The starting design is a minibinder of 64 residues in three helices, and its target is a DUF5655 domain-containing protein from Pseudomonadota.

Target: MTLKKNSPIPDDNHIARHIPWNKLRKDMDDNVLGVLGEAFKLKPKEKYLSATLLEYFPGTYTDQIESVVREVRKYYHVKPKSHFAIGKVEDIHTLCQEKRKLKLRIVSFPTTTKLLADGASYKNESHVSVKQLPQDDMELLEFLATDVWNYLVLNSSISP

Starting design: DERLEEALAGLSNKQRIKVLVFLLRQAQARRHAAARRGQPELDPEDQEMARAVFRLGRRYADAR

This is the structural model for those sequences.
Amino acid sequence: MTLKKNSPIPDDNHIARHIPWNKLRKDMDDNVLGVLGEAFKLKPKEKYLSATLLEYFPGTYTDQIESVVREVRKYYHVKPKSHFAIGKVEDIHTLCQEKRKLKLRIVSFPTTTKLLADGASYKNESHVSVKQLPQDDMELLEFLATDVWNYLVLNSSISP
Amino acid sequence: DERLEEALAGLSNKQRIKVLVFLLRQAQARRHAAARRGQPELDPEDQEMARAVFRLGRRYADAR
Repeated sequence: MTLKKNSPIPDDNHIARHIPWNKLRKDMDDNVLGVLGEAFKLKPKEKYLSATLLEYFPGTYTDQIESVVREVRKYYHVKPKSHFAIGKVEDIHTLCQEKRKLKLRIVSFPTTTKLLADGASYKNESHVSVKQLPQDDMELLEFLATDVWNYLVLNSSISP
Repeated sequence: DERLEEALAGLSNKQRIKVLVFLLRQAQARRHAAARRGQPELDPEDQEMARAVFRLGRRYADAR
């Protein structure tokens, strides 16, 4: 199934963002207690904030979580202590409207990338772009980290 | 959040953080269990707990 590029993601859908270990808030014993707002800044080569759509994948919510993690692993080296933060699209829209009167565009955005295993061309059809997220508004990014993307899944807890 | 913050008021920041880590583990464990049962929505109370932990964790951890 191929979603149309730039089609809006429904409000009741969920998107996952890969959170590297260094973008997690941790206590002195390395227990996770949060996500840093800077996890939601664009990486140097990202034009828009990248995420993965859970509802693209079949099955239960657990099946979709596992599928998202395995999907990202195909083209990105995800370290064992990395997490995936899951957020609901409705919560993003509500927060941005409430805090900034801002309407983001959260859209399906299939991309072509390369598989890690052999470098073959690979179309990531579950890719989501979050457009128009202000990159200089760290307070808003911290609100997103605390209020929306707070369901964490440890990468190493998902079998290969 | 105000109830949780009041309950923590007599504790050191190190103790507050330990309580927050514990509460987060419990909330996330319940969210994982709900997901395994095929629930399309996670329990709102567990989401509110995670929100509270993340907010207070930022405050207490950054205050050091």

The binder's second helix runs from the target's Asp27, past Leu33 and Tyr151, to Tyr61 and Thr62. Its third helix lies against the target's Asn150, Asp147, Thr146, Glu142 and Arg25, and the loop between these helices reaches target Lys88.

All structures and outcomes here come from computation, with nothing measured in the laboratory. Each design is compared with its parent, the best so far, and its replacements are carried forward only if it ranks higher.

## Positions 24 and 51

Problem: What happens with Leu24Phe in the second helix and Arg51Thr in the third?

Solution: The design ranks higher and becomes the parent. Leu24 touches only target Leu33, whereas Phe24 also reaches Val32 and Leu152. Thr51 gives up arginine's salt bridge to target Asp91 and hydrogen bond to the Asp147 backbone, but bonds to Asn150. Binder Gln28 gains a hydrogen bond to the backbone of target Leu152. Fuller hydrophobic packing may help, though neither replacement can be credited alone.

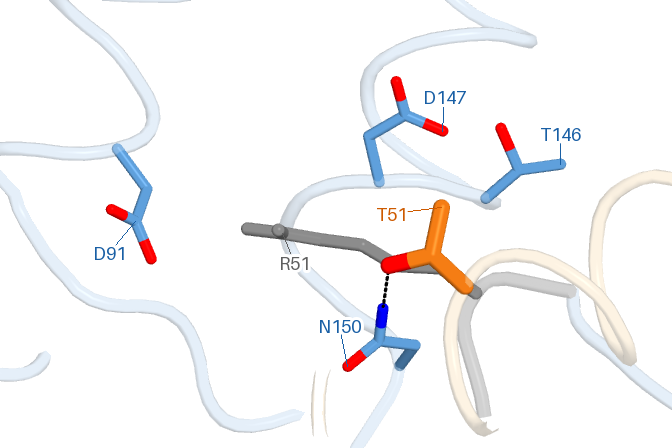
Arg51Thr near target Asp91, Asp147 and Asn150, with the old side chain gray, the new one orange and target residues blue. Here and below, any dashes link polar atoms that lie close in one sampled model; only those that persist from model to model count as bonds in the text.

## Position 7

Problem: How does Ala7Arg, in the first helix, fare?

Solution: Predicted binding is essentially unchanged. Neither side chain makes lasting contact with the target, which probably explains why the added length and charge matter little.

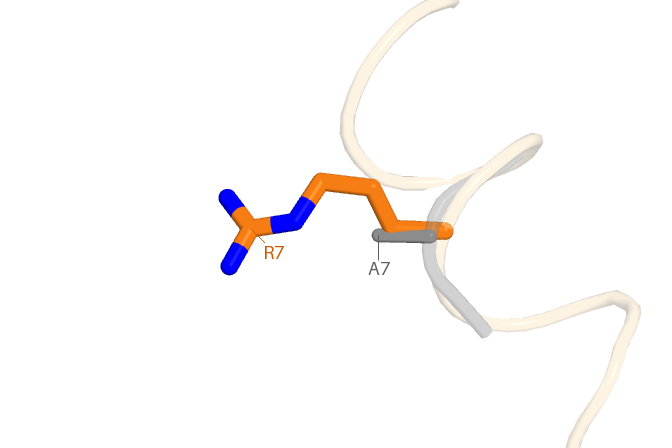
Ala7Arg, with no target residue near enough to draw.

## Positions 24 and 32

Problem: What follows from Phe24Leu and His32Tyr, both in the second helix?

Solution: The design ranks far lower. Leu24 keeps target Leu33 but loses Val32 and Leu152. His32 hydrogen-bonds to target Tyr151 and rests against it and Val153, while Tyr32 touches Thr62 instead. Binder Gln28 also loses its bond to target Leu152. Both replacements withdraw contacts from the same strand, so either could contribute.

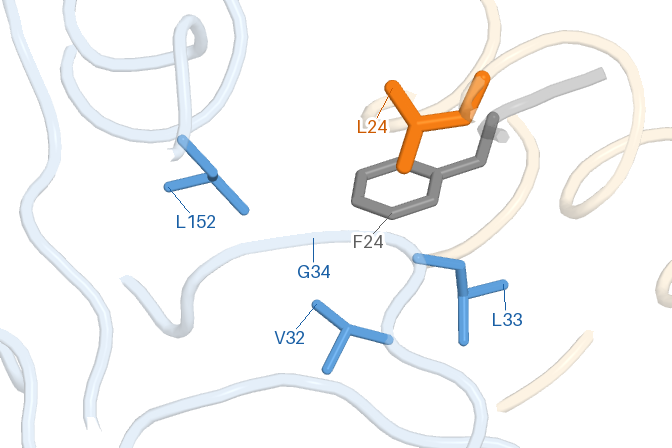
Phe24Leu beside target Val32, Leu33 and Leu152.

## Positions 31 and 62

Problem: Arg31Glu in the second helix comes with Asp62Asn in the third. What is the effect?

Solution: Predicted binding is greatly reduced, and the binder cannot be placed reliably. In the parent, Arg31 hydrogen-bonds to target Asn150 and lies against Tyr151, while Asp62 forms a salt bridge with target Arg25. Reversing one charge and removing another may disturb both sites.

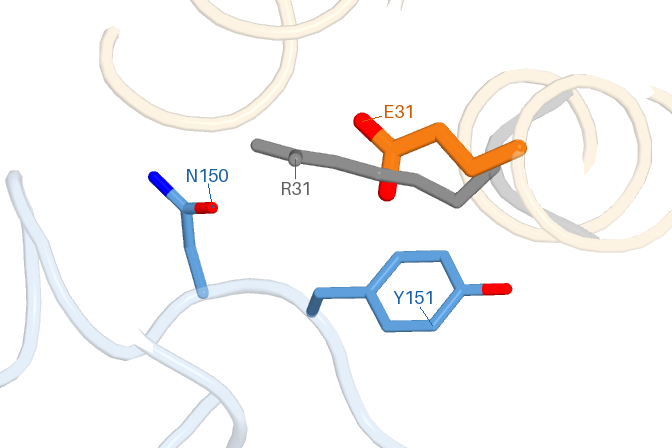
Arg31Glu near target Asn150 and Tyr151.

## Positions 17 and 61

Problem: What do Ile17Lys in the second helix and Ala61Tyr in the third do together?

Solution: The design ranks about level with the parent. Lys17 keeps the contact with target Asp27 and adds a salt bridge to Asp29. Tyr61 retains target Arg25 and Leu33, adding Asp27 and a backbone hydrogen bond to Arg25. The extra contacts bring no clear gain, and the structure does not show why.

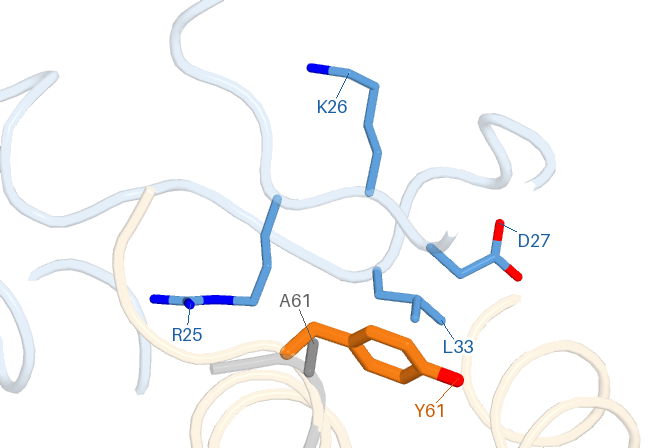
Ala61Tyr with target Arg25, Asp27 and Leu33.

## Position 31

Problem: Where does Arg31Phe, in the second helix, leave the design?

Solution: It is expected to be a stronger binder and becomes the parent. Arginine's hydrogen bond to target Asn150 gives way to a ring packed against both Asn150 and Tyr151. Binder Gln47 gains a hydrogen bond to that asparagine, while binder Phe54 loses touch with target Leu152. A flat aromatic face seems to suit this patch better than a flexible, charged chain.

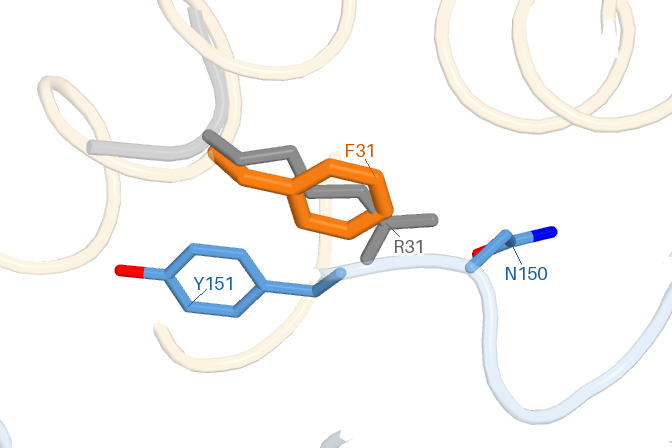
Arg31Phe beside target Asn150 and Tyr151.

## Isoleucine at 55

Problem: What does Arg55Ile do in the third helix?

Solution: It is predicted to impair binding severely, leaving no dependable bound arrangement. Arg55 rests on target Thr146 and forms a salt bridge with Asp147, although it also sits near the positive Lys99. Losing the bridge plausibly costs more than relieving that repulsion gains.

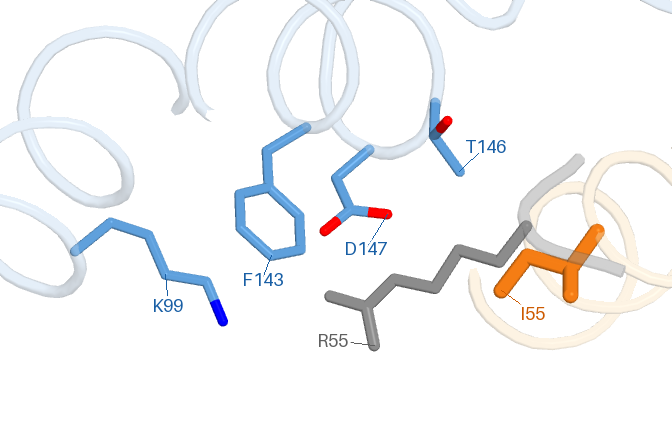
Arg55Ile near target Lys99, Thr146 and Asp147.

## Lysine at 55

Problem: And what about Arg55Lys at the same site?

Solution: The ranking hardly moves, so arginine stays. Lysine preserves both the packing against target Thr146 and the salt bridge to Asp147. Set beside isoleucine, this suggests that the position needs a long, positive side chain, and that either one will serve.

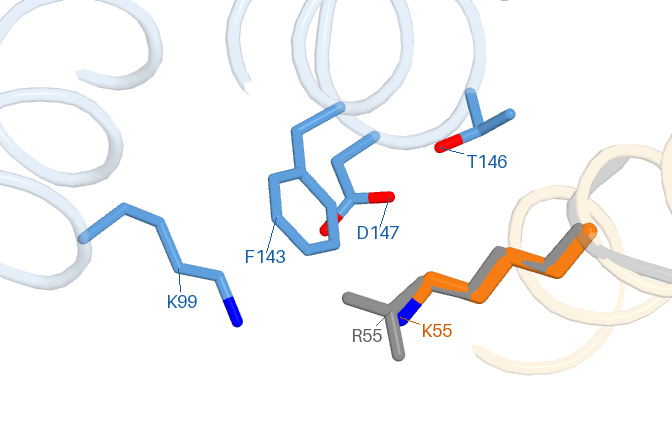
Arg55Lys near target Lys99, Thr146 and Asp147.

## Position 62

Problem: How does the design respond to Asp62Glu, late in the third helix?

Solution: Predicted binding stays about the same. The longer acid comes near the like charge of target Glu142, and binder Ala61 loses contact with target Leu33. The salt bridge to target Arg25 survives, however, which may be what matters here.

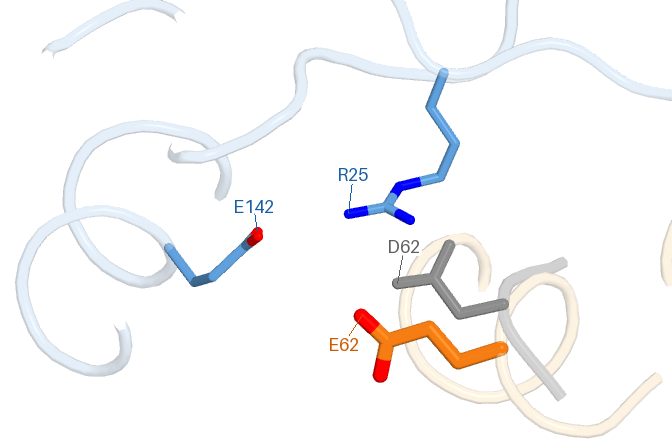
Asp62Glu with target Arg25 and Glu142.

## Position 58

Problem: What comes of Arg58Ile in the third helix?

Solution: The design is expected to be a much weaker binder. Isoleucine touches target Arg25 and Glu142, as arginine does, and adds Thr146, so the contacts alone do not explain the drop. One possibility is that a positive charge near Glu142 helps even without a steady salt bridge.

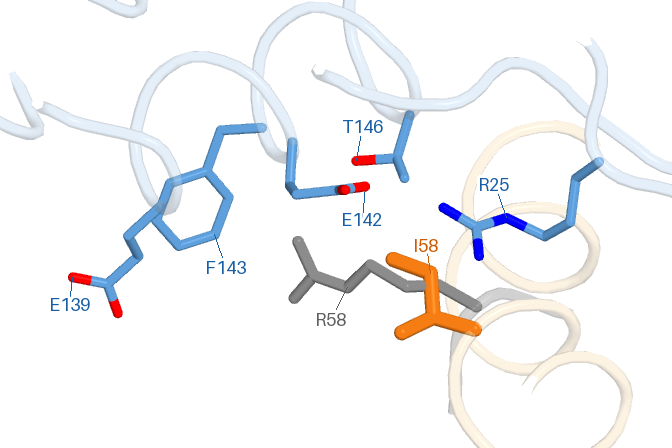
Arg58Ile among target Arg25, Glu139, Glu142 and Thr146.

## Positions 25 and 64

Problem: What happens with Arg25Lys in the binder's second helix and Arg64Gln at its tail?

Solution: The design ranks alongside the parent. Binder Arg25 hydrogen-bonds to target Asn31, which lysine only grazes. Gln64 settles against target Met28, which arginine scarcely reaches. These changes may each be minor, or they may offset one another.

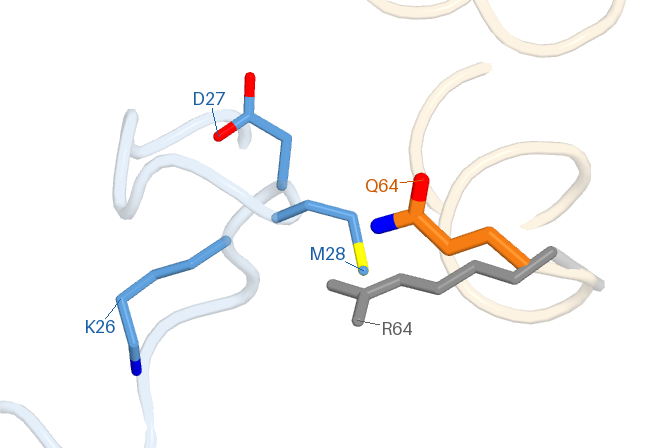
Arg64Gln near target Lys26, Asp27 and Met28.

## Positions 28 and 58

Problem: How do Gln28Leu in the second helix and Arg58Leu in the third fare?

Solution: Predicted binding falls sharply, and no reliable complex emerges. Gln28 hydrogen-bonds to the target backbone at Asn150 and Leu152, which a leucine side chain cannot do. The design also lacks the arginine beside target Arg25 and Glu142, so the cost of losing glutamine cannot be isolated.

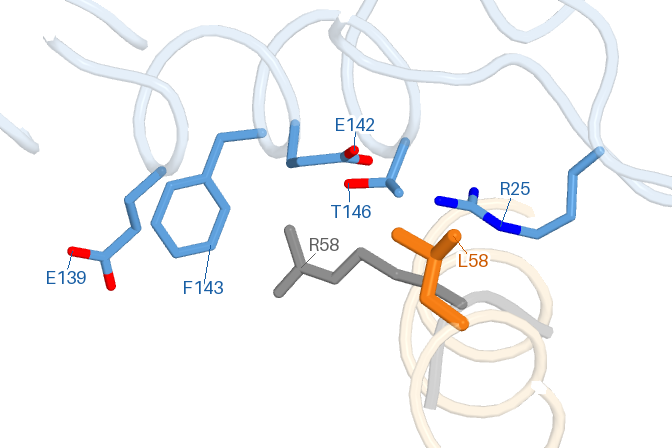
Arg58Leu laid onto the parent's pose, near target Arg25, Glu142 and Thr146.

## Positions 40 and 54

Problem: What is the result of Pro40Gln in the connecting loop with Phe54Met in the third helix?

Solution: The design ranks lower. Gln40 keeps target Tyr61 and trades packing against His14 for a backbone hydrogen bond. Met54, like phenylalanine, touches target Gly34, Thr146 and Asn150. Although some contacts form elsewhere, binder Phe31 and Gln47 lose theirs with target Asn150, and binder Glu41 loses its bond to His14. Both new residues are more flexible, which may loosen the fit.

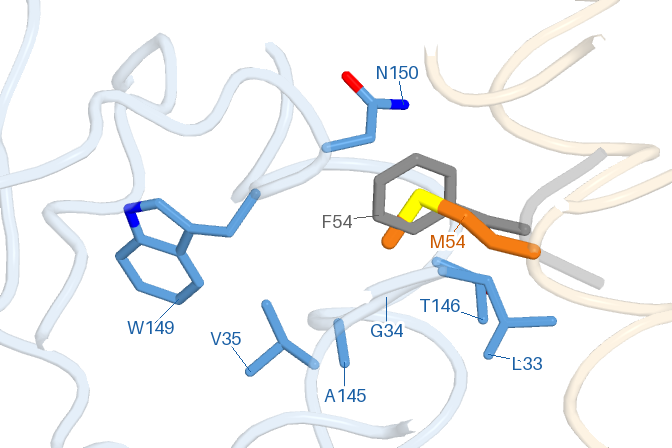
Phe54Met with target Gly34, Thr146 and Asn150.

## Positions 40 and 58

Problem: What follows when Pro40Asp in the loop joins Arg58Glu in the third helix?

Solution: The pair is predicted to impair binding greatly, and the binder's placement becomes uncertain. An acid replaces the proline lying against target His14 and Tyr61, and another replaces the arginine beside target Glu142. Repulsion from that glutamate is plausible, but the loop change may contribute too.

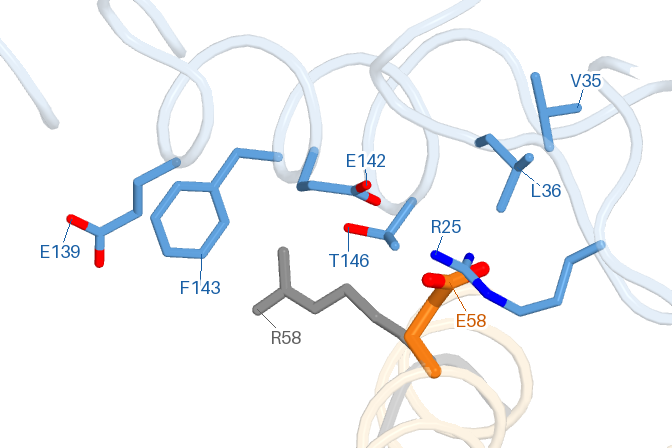
Arg58Glu laid onto the parent's pose, near target Arg25, Glu139 and Glu142.

## Position 36

Problem: What does Arg36Ala do near the end of the second helix?

Solution: Predicted binding is practically unchanged. Both residues merely brush target Thr62, so the long side chain appears to add little to the interface.

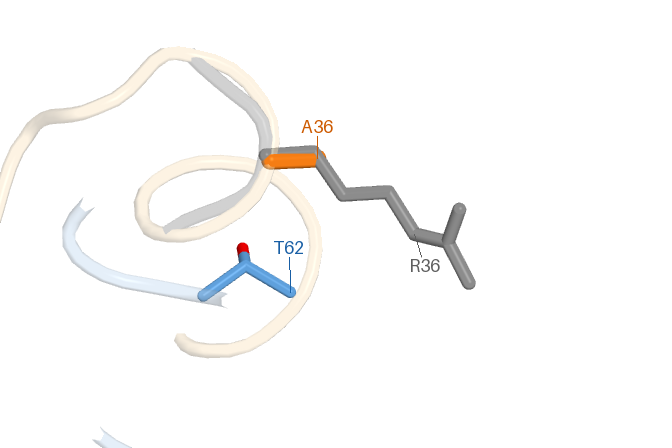
Arg36Ala beside target Thr62.

## Positions 24 and 54

Problem: How does a design with Phe24Leu in the second helix and Phe54His in the third compare?

Solution: It ranks far lower, with no trustworthy position on the target. In the parent, Phe24 covers target Val32, Leu33 and Leu152, and Phe54 covers Gly34, Thr146 and Asn150. Shrinking one side chain and making the other polar probably erodes this continuous packing, though their shares are unknown.

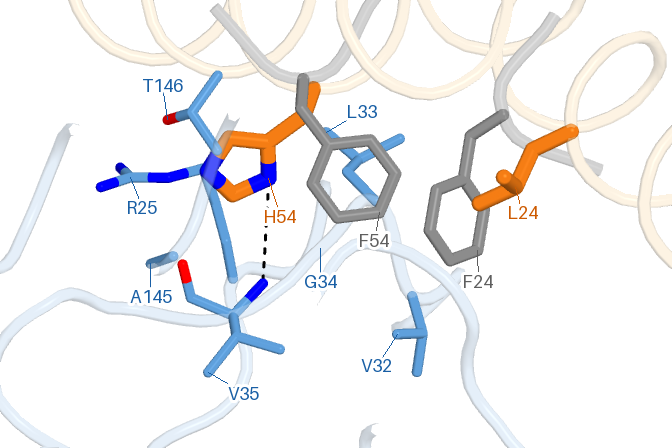
Phe54His and Phe24Leu near target Val32, Leu33, Gly34 and Thr146.

## Position 40

Problem: What is the effect of Pro40Trp in the loop?

Solution: Predicted binding is reduced. Tryptophan keeps target His14 and Tyr61, hydrogen-bonds to the former, and reaches Leu54, Ile65, Ile86 and Tyr151. Yet binder Ala35 loses its hold on target Tyr61 and Thr62, and binder Glu41 its bond to His14. The bulky ring seems to gain contacts at its neighbors' expense, and proline may also help shape the loop.

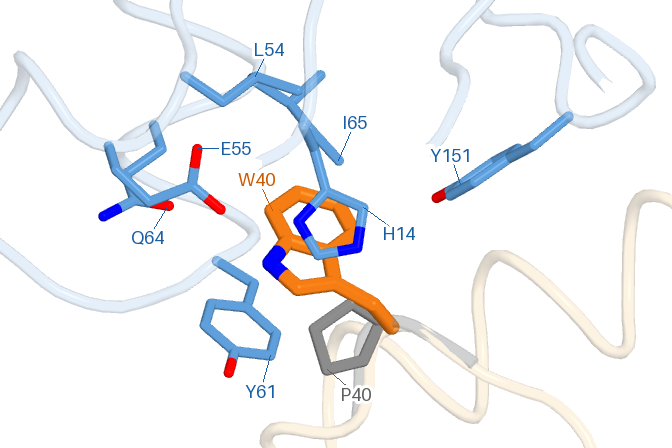
Pro40Trp among target His14, Leu54, Tyr61, Ile65 and Tyr151.

## Positions 57 and 58

Problem: What happens with Gly57Asp and Arg58His, adjacent in the third helix?

Solution: A much weaker binder is expected, and no convincing complex is found. Gly57 only skims target Arg25 and Leu33, but there may be little room there for a charged side chain. Histidine, shorter than arginine and mostly neutral, may also complement target Glu142 poorly. Either could be responsible.

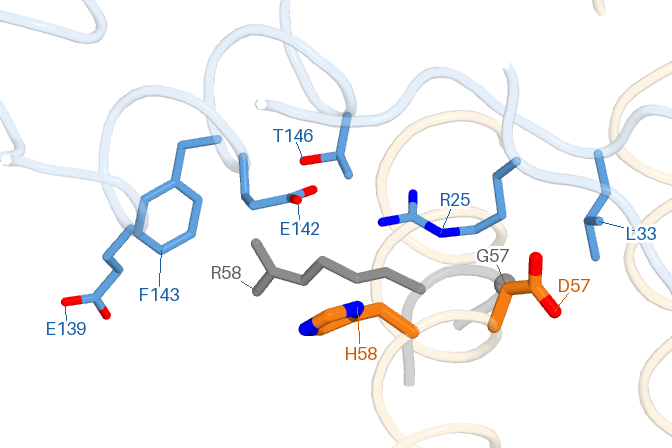
Arg58His and Gly57Asp laid onto the parent's pose, near target Arg25, Leu33 and Glu142.

## Positions 35 and 58

Problem: Where do Ala35Val in the second helix and Arg58Val in the third place the design?

Solution: It ranks lower. Val35 packs more widely than alanine, against target Tyr61, Thr62, Ile65 and Tyr151, but lacks the backbone hydrogen bond to Thr62. Val58 keeps target Arg25 and loses Glu142. The decline fits a preference for arginine at 58, though it is milder than with the other replacements there, and Val35's part is unresolved.

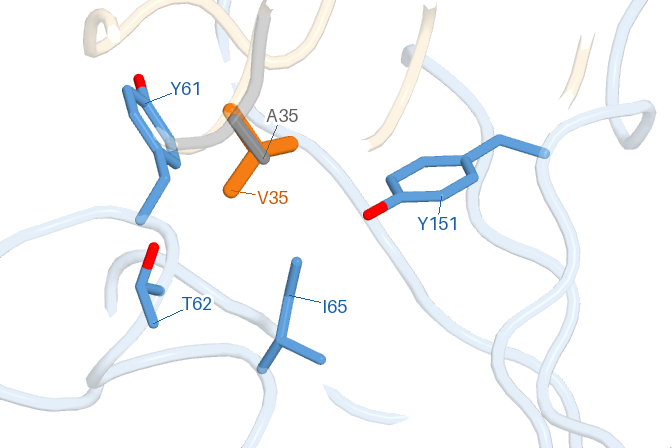
Ala35Val with target Tyr61, Thr62, Ile65 and Tyr151.

## What the target favors

The best design carries Leu24Phe, Arg31Phe and Arg51Thr, and it ranks higher than the start.

Its sequence: DERLEEALAGLSNKQRIKVLVFLFRQAQARFHAAARRGQPELDPEDQEMATAVFRLGRRYADAR

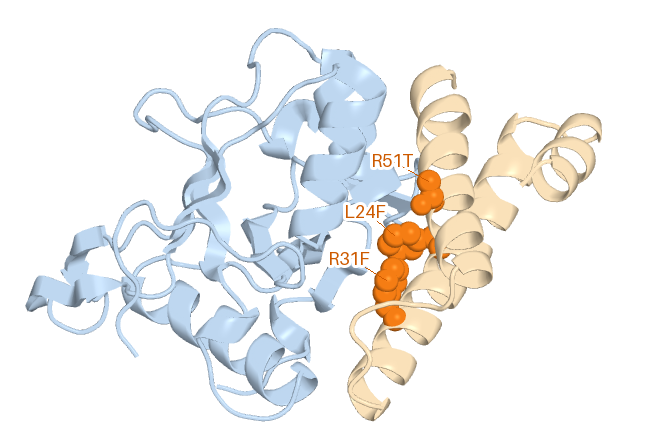
The whole final complex, with the target pale blue, the binder pale orange and side chains that differ from the start as orange spheres.

The predictions favor phenylalanines at binder positions 24, 31 and 54, covering the target from Val32 to Gly34 and from Asn150 to Leu152. The evidence is direct at 31, while 24 and 54 change only alongside other positions. Around these rings, the best design keeps Gln28 and His32 for hydrogen bonds, Thr51 against target Asp147, and compact Ala35 and Pro40 against target Tyr61.

Along the third helix, the predictions favor arginine or lysine at 55 facing target Asp147 and arginine at 58 beside target Glu142, and they accept either acid at 62 facing target Arg25. Binder positions 7 and 36 appear tolerant. The predictions argue against removing the positive charge at 55 or 58, crowding position 40 with a large ring, or adding contacts at the expense of those their neighbors already make.